# Designing a nanobody against a plant SpoU-type RNA methyltransferase domain

A site built mostly from loops poses a mixed chemical problem: exposed backbone and acidic side chains need polar partners to replace the water they lose, while hydrophobic side chains nearby need covering. Here a nanobody faces such a site on a tRNA/rRNA methyltransferase SpoU type domain-containing protein from Magnoliopsida.

Target sequence: MEKKVIESTIVVHNIAKRHNVGTMARSATAFGVTEVILVGRRDFNAFGSHGSTSHLCFRHFHSLNDARVYLKDKDFDICGVEITHDSLPVTQHPFTKSTAFLLGNEGTGLSAKECGICDFFVYIPQYGCGTASLNVTVAASIVLHHFGGPGTLRHATLCNYFRIEH

Starting nanobody: QVQLQESGGGLVQAGGSLRLSCAASGSISSQPAMTWYRQAPGKQREWVATMFSNGKLRYASSVEGRFTLSRDNAKNTVYLQMNSLKPEDTAVYYCNLNEYGRQYWGQGTQVTVSS

Modelled complex:
Amino acid sequence: MEKKVIESTIVVHNIAKRHNVGTMARSATAFGVTEVILVGRRDFNAFGSHGSTSHLCFRHFHSLNDARVYLKDKDFDICGVEITHDSLPVTQHPFTKSTAFLLGNEGTGLSAKECGICDFFVYIPQYGCGTASLNVTVAASIVLHHFGGPGTLRHATLCNYFRIEH
Amino acid sequence: QVQLQESGGGLVQAGGSLRLSCAASGSISSQPAMTWYRQAPGKQREWVATMFSNGKLRYASSVEGRFTLSRDNAKNTVYLQMNSLKPEDTAVYYCNLNEYGRQYWGQGTQVTVSS
Repeated sequence: MEKKVIESTIVVHNIAKRHNVGTMARSATAFGVTEVILVGRRDFNAFGSHGSTSHLCFRHFHSLNDARVYLKDKDFDICGVEITHDSLPVTQHPFTKSTAFLLGNEGTGLSAKECGICDFFVYIPQYGCGTASLNVTVAASIVLHHFGGPGTLRHATLCNYFRIEH
Repeated sequence: QVQLQESGGGLVQAGGSLRLSCAASGSISSQPAMTWYRQAPGKQREWVATMFSNGKLRYASSVEGRFTLSRDNAKNTVYLQMNSLKPEDTAVYYCNLNEYGRQYWGQGTQVTVSS
């Protein structure tokens, strides 16, 4: 039997700035994400299920629970990215199947409703002297990179790097 | 400070069972996630299973269906019941407690599965 394809996706719910959603989508494409899930606000409709960039589809839900139902029907884990007493370091690769990542608001983290749809949590270990939070698009890229690491995706596309111009 | 003590390792024949224990002591502020990792000689440390504070369980694909986590909350002890053991399960098993990103590790317990 051939192995089931292991996928990742991103859930966008409480990301205030439209520019961060666009940048996150480009980073997600670089890591093999083919679908981005948008929850709530209609001003993300430019990235909805009918709008696509070259290799990326957007799917919209009105509520976090609807997104959870969809993802669980596809046998995805839902992983919150937040430092909690329950969070696991992303560097220890605690992934077993297709995973959707939900990143918290940079100022307020994950809400109780957001935490409620997650199956588990990861954090990004930081080793610098400062305590500045990572930008949400940087955090997404780091998590997606680790997801594609050993045993998840074979020969991640290092030779296909694209330079992103601002 | 939190201290972790693993126990229950040993030598067992393939197909056999072992039960590992991880007892946590010291200043624990809540019911943190408690995790088992393992490391075979010459390999990187591998995630095995986690019990989260809400009681949810996660298992690595290589052990799901064979290993079972349980917890005694009064003793702050997590158990790993390992059934249908295979030679590939031979490793040092480490208990880990993760409290708001601060990790605590035990010294490990050896599990050896012979053919």

All structures and outcomes are computed rather than measured, with each mutation judged by how a structure predictor rates the interface. Residues are numbered sequentially along each chain, not by an antibody scheme. Each round mutates the running best, initially the starting nanobody, and is compared with it.

## Round 1: F52G

F52G, in CDR2, is predicted to be harmful. The binder's Phe52 rests against Asp86, Leu88 and Phe120 of the target, and with glycine there the nanobody cannot be placed reliably. Removing the ring probably uncovers a hydrophobic patch, so Phe52 stays.

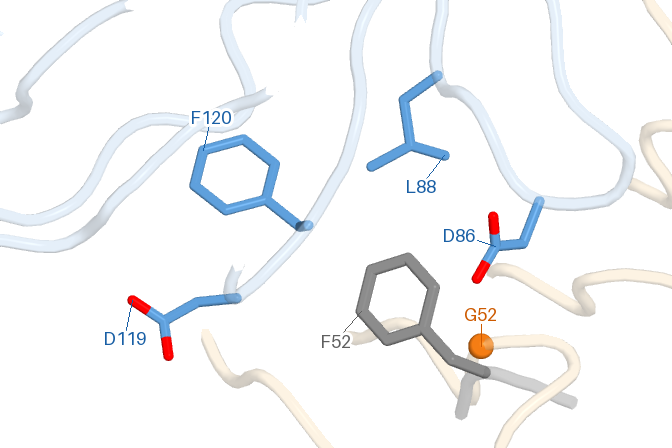
F52G beside target Asp86, Leu88, Asp119 and Phe120, with the old side chain in gray, the new residue in orange and the target's residues in blue. Each close-up shows one of several predicted models, with close polar atoms joined by dashes; the text follows the consensus of the predictions, so the two can differ.

## Round 2: S53N

Next door in CDR2, S53N is a predicted loss. The binder's Ser53 hydrogen-bonds to target His85 and Asp86, and its backbone also bonds to Asp86. The variant has no dependable binding mode and is dropped. Asparagine can make hydrogen bonds too, but its amide may reach too far for this spacing.

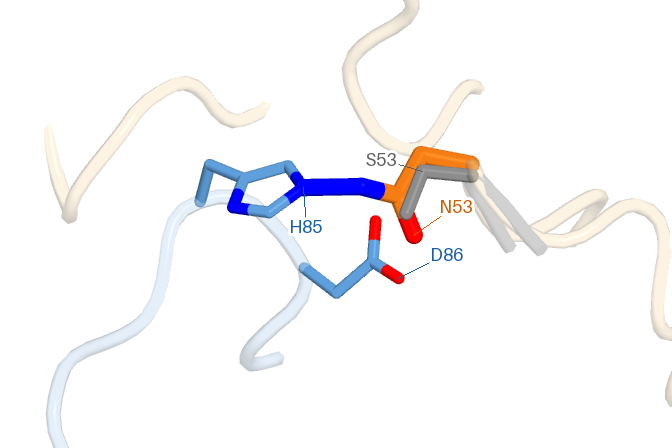
S53N with target His85 and Asp86.

## Round 3: Y100R

With Y100R in CDR3, the nanobody is predicted to bind worse. Its Tyr100 lies against target Thr84 and His85, whereas arginine leaves the complex uncertain. A flexible, charged chain is plausibly a poor substitute for a flat ring along this loop. The starting design remains the running best.

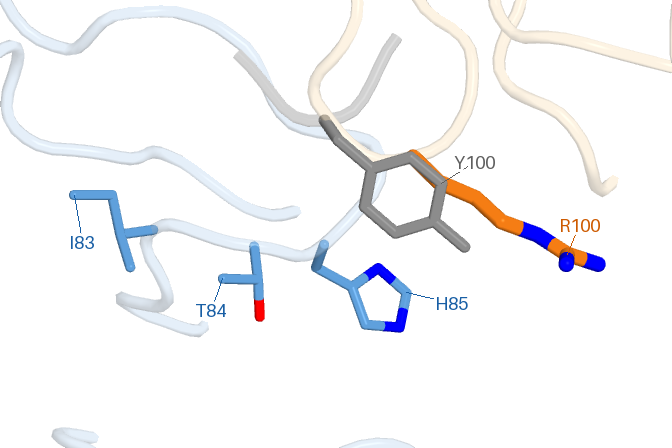
Y100R near target Ile83, Thr84 and His85.

## Round 4: S53R

S53R is predicted to be harmful. Arginine could in principle pair with the target's Asp86, but it displaces a CDR2 serine already bonded to that residue and to His85, and no convincing arrangement emerges. Fit seems to matter more here than opposite charge, and serine is retained.

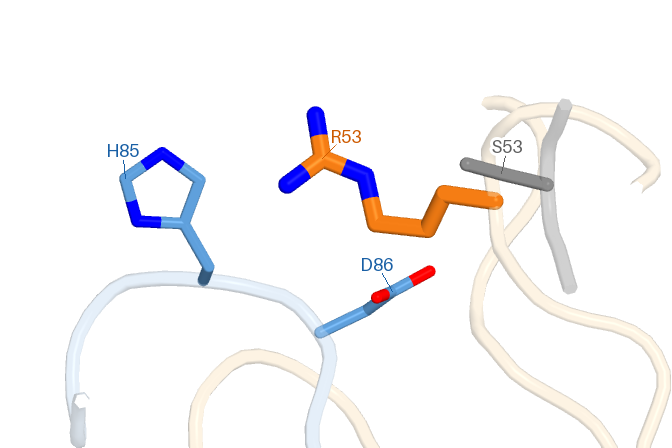
S53R next to target His85 and Asp86.

## Round 5: Y100W

Y100W brings a predicted gain and joins the running best. Like tyrosine, the CDR3 tryptophan leans on target Thr84 and His85, but its backbone now also hydrogen-bonds to theirs. Elsewhere, binder Ser53 settles against target Asp86 and binder Lys56 gains a salt bridge to target Asp119, while binder Asn98 loses its bond to the backbone of target Ser87. Since the new bonds at position 100 use the main chain, the benefit may come from how the loop sits more than from the indole itself.

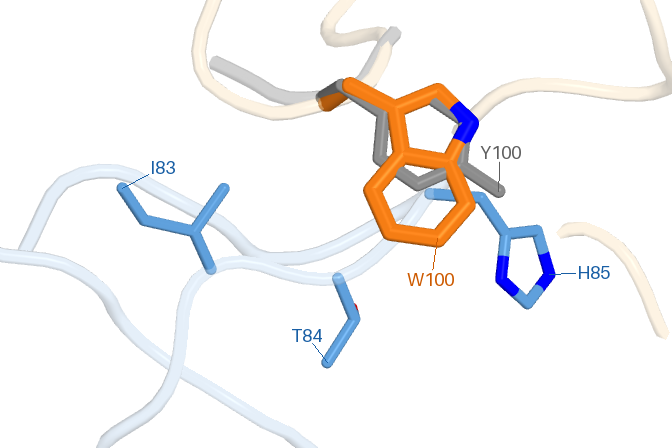
Y100W alongside target Ile83, Thr84 and His85.

## Round 6: K56Y

K56Y, in CDR2, gives a large predicted loss. The binder's Lys56 forms a salt bridge with target Asp119 and hydrogen-bonds to its backbone. With tyrosine, the model finds no trustworthy placement, probably because a neutral, rigid ring cannot stand in for a positive charge on a flexible arm. Lysine is kept.

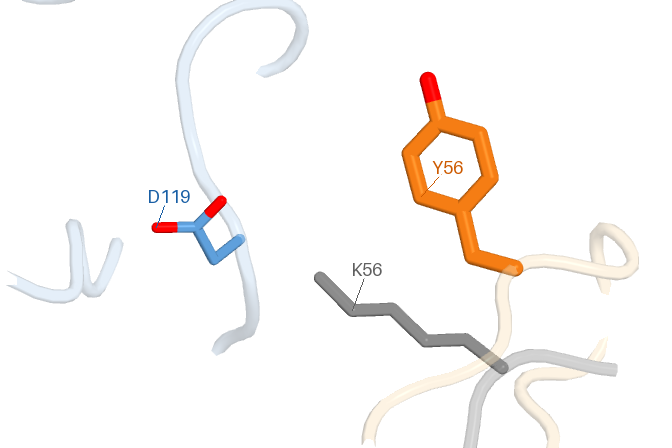
K56Y and target Asp119.

## Round 7: R58G

The R58G variant is predicted to bind far worse and is discarded. In CDR2, Arg58 pairs with the charge of target Asp77, hydrogen-bonds to the backbone of Pro94 and lies against Phe120. Glycine has no side chain for any of these jobs, which may be why the variant lacks a well-defined bound position.

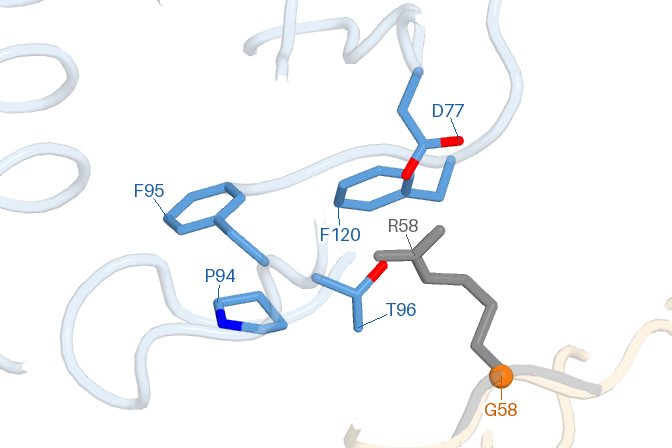
R58G laid onto the earlier design's pose, with target Asp77, Pro94, Phe95, Thr96 and Phe120.

## Round 8: P32G

P32G, in CDR1, is predicted to be helpful and is carried forward. Proline and glycine both only graze target His85 and Asp86, so the contacts do not explain the result. One possibility is that removing proline's ring lets CDR1 adopt a more comfortable backbone shape.

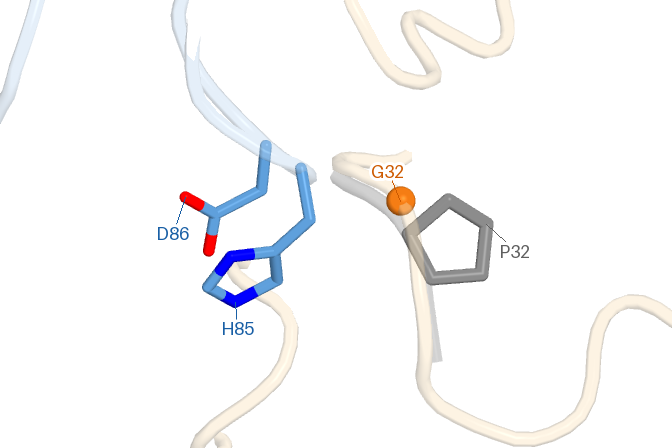
P32G near target His85 and Asp86.

## Round 9: Q103E

With Q103E in CDR3, the nanobody is predicted to bind better, and this variant becomes the running best. Glutamate, like glutamine, sits at the fringe of target Pro89 and Tyr123 and forms no salt bridge with the target. The visible difference lies elsewhere, as binder Trp100 now also reaches target Ile83. This suggests an indirect adjustment of CDR3.

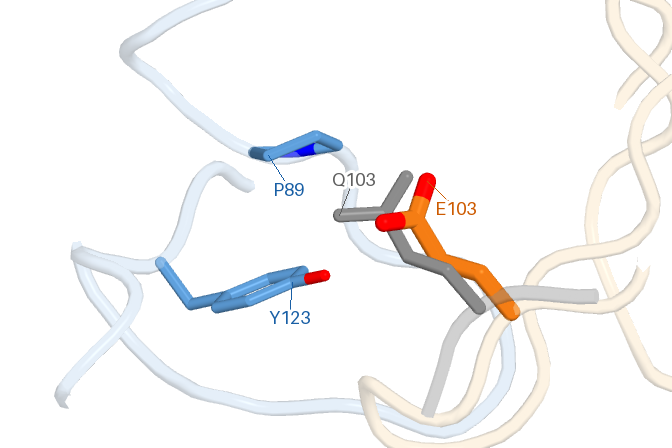
Q103E with target Pro89 and Tyr123.

## Round 10: T50S

T50S, in CDR2, is predicted to be harmless but brings no gain. The binder's Thr50 sits against target Leu88, while serine, a methyl group smaller, only brushes it. That methyl appears to contribute little, perhaps because binder Phe52 also covers the leucine. The running best keeps threonine.

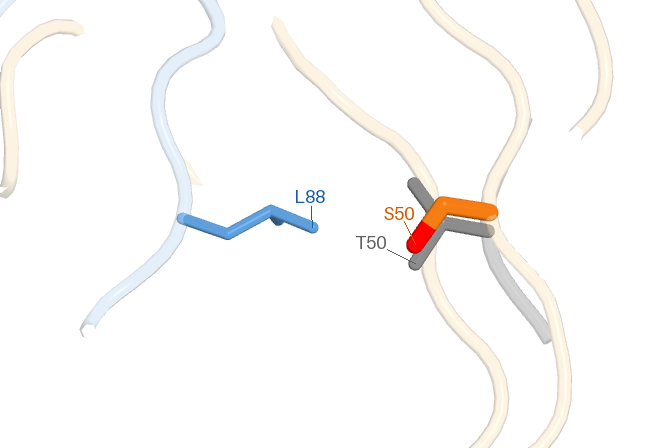
T50S beside target Leu88.

## Round 11: R58T

A large predicted loss follows from R58T. The CDR2 arginine that engages target Asp77, Pro94 and Phe120 gives way to a short, neutral residue, and the docking becomes unreliable. Together with the glycine result, this suggests that the position needs arginine's reach, its charge or both. Arg58 stays.

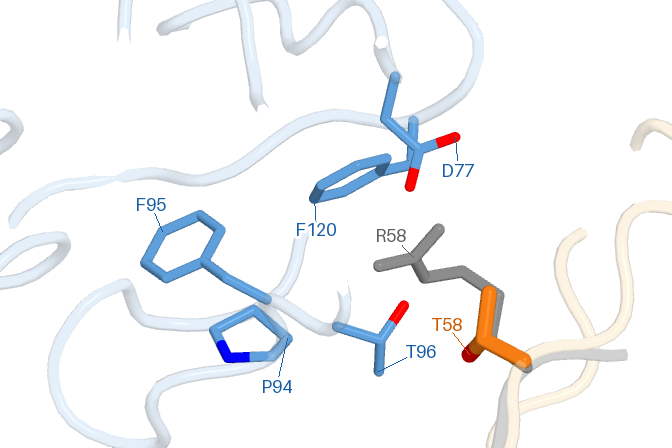
R58T among target Asp77, Pro94, Phe95, Thr96 and Phe120.

## Round 12: G32L

G32L is predicted to be very harmful and is not adopted. In CDR1, Gly32 skims target His85 and Asp86, whereas leucine holds no consistent contact with the target. Binder Trp100 also loses its main-chain hydrogen bonds to target Thr84 and His85. As glycine outperforms both proline and leucine, smallness or flexibility here may help CDR3 to seat.

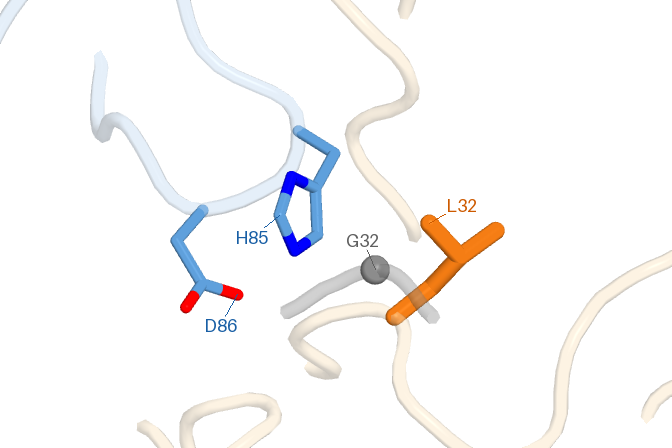
G32L with target His85 and Asp86.

## Round 13: F52E

The F52E variant is predicted to bind much worse. The CDR2 glutamate still meets target Asp86, but now sets one negative charge beside another, and the ring's contacts with target Leu88 and Phe120 are gone. Binder Asn98 gains packing against target Tyr123, while binder Trp100 loses its backbone bond to target His85. Repulsion probably compounds the loss of hydrophobic cover, and phenylalanine is retained.

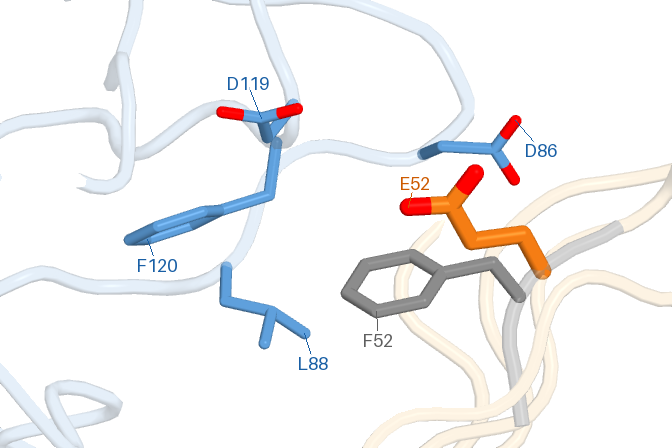
F52E near target Asp86, Leu88, Asp119 and Phe120.

## Round 14: N98K

N98K, in CDR3, produces a large predicted loss. In the running best, Asn98 hydrogen-bonds to target Tyr123; with lysine, no credible complex is modelled. The longer, charged side chain may not fit where the compact amide does, and it is not carried forward.

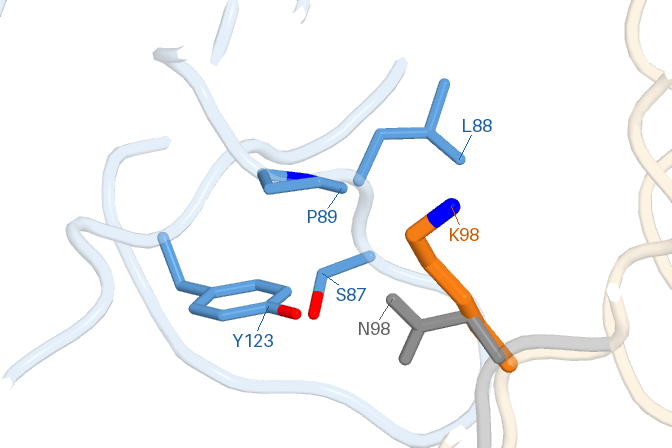
N98K laid onto the earlier design's pose, with target Ser87, Leu88, Pro89 and Tyr123.

## Round 15: S53D

S53D is predicted to be strongly harmful. It replaces the CDR2 serine bonded to target His85 and Asp86, and the nanobody's position becomes uncertain. A carboxylate would be expected to repel Asp86. Since neutral asparagine and positive arginine also lose, however, the shared problem is probably the loss of a small, well-placed hydroxyl. Serine stays.

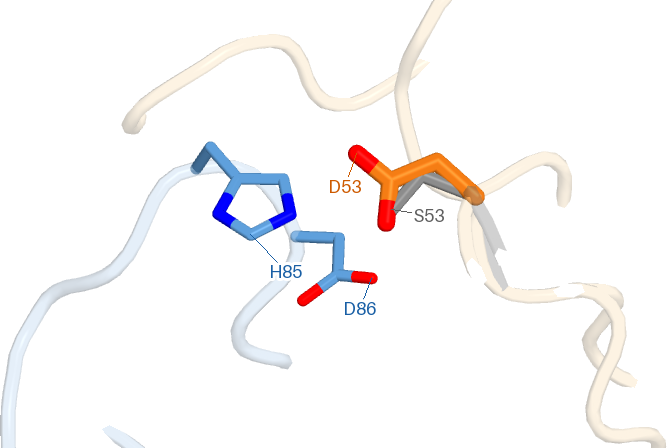
S53D laid onto the earlier design's pose, with target His85 and Asp86.

## Round 16: G101T

With G101T in CDR3, predicted binding is far worse. The binder's Gly101 hydrogen-bonds through its backbone to target Tyr123, and the threonine variant finds no settled orientation. A branched side chain may crowd this close approach or disfavor the backbone shape it needs, so glycine is kept.

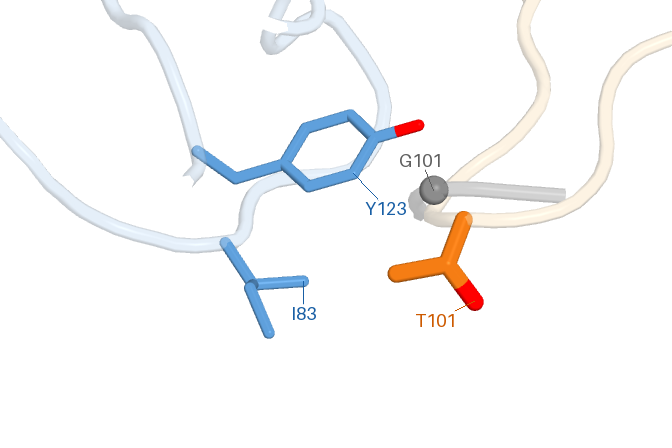
G101T beside target Ile83 and Tyr123.

## Round 17: W100Y

The reversion W100Y leaves predicted binding about the same. Tyrosine gives up tryptophan's contact with target Ile83 but keeps both the packing and the main-chain hydrogen bonds with Thr84 and His85. The starting nanobody's Tyr100 lacks those bonds, so P32G and Q103E, alone or together, may help CDR3 sit this way with either ring. The running best keeps tryptophan.

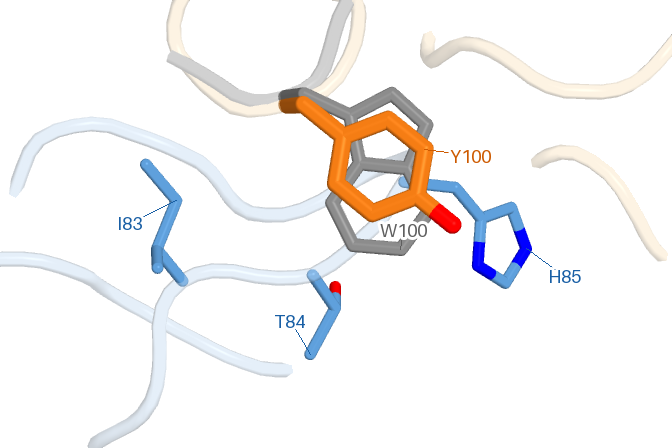
W100Y alongside target Ile83, Thr84 and His85.

## The final design

The overall best carries P32G, Y100W and Q103E. It is predicted to bind far better than the starting nanobody, and its interface is modelled with confidence.

Final sequence: QVQLQESGGGLVQAGGSLRLSCAASGSISSQGAMTWYRQAPGKQREWVATMFSNGKLRYASSVEGRFTLSRDNAKNTVYLQMNSLKPEDTAVYYCNLNEWGREYWGQGTQVTVSS

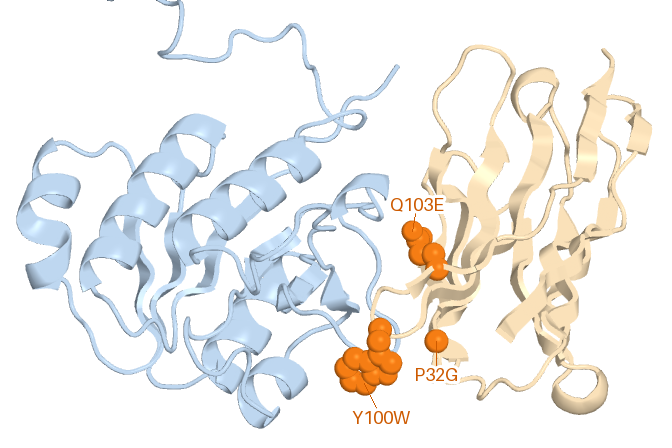
The whole final complex, with the target in pale blue, the binder in pale orange and the changes P32G, Y100W and Q103E as orange spheres.

## What this target wants from a binder

In CDR2, the predictions favor a hydrophobic ring at position 52 over target Leu88 and Phe120, and a small hydroxyl at 53 for target His85 and Asp86. They also favor long, positive side chains at 56 and 58, facing target Asp119 and Asp77 respectively. Binder position 50 accepts threonine or serine.

In CDR3, they favor asparagine at 98 and glycine at 101, both bonding to target Tyr123, and an aromatic residue at 100 whose backbone pairs with target Thr84 and His85. Tryptophan and tyrosine serve about equally in the final background. Glycine at binder position 32 and glutamate at 103 are favored despite scant contact, probably through loop shape. Framework Trp47 meets target Pro94 and Thr96, and framework Tyr37 meets target Gln92, though no round tests either.

The predictions argue against acidic residues at binder positions 52 and 53 beside target Asp86, larger side chains at 32, 53, 98 and 101, and replacements that strip the rings from 52 and 100 or the positive charges from 56 and 58.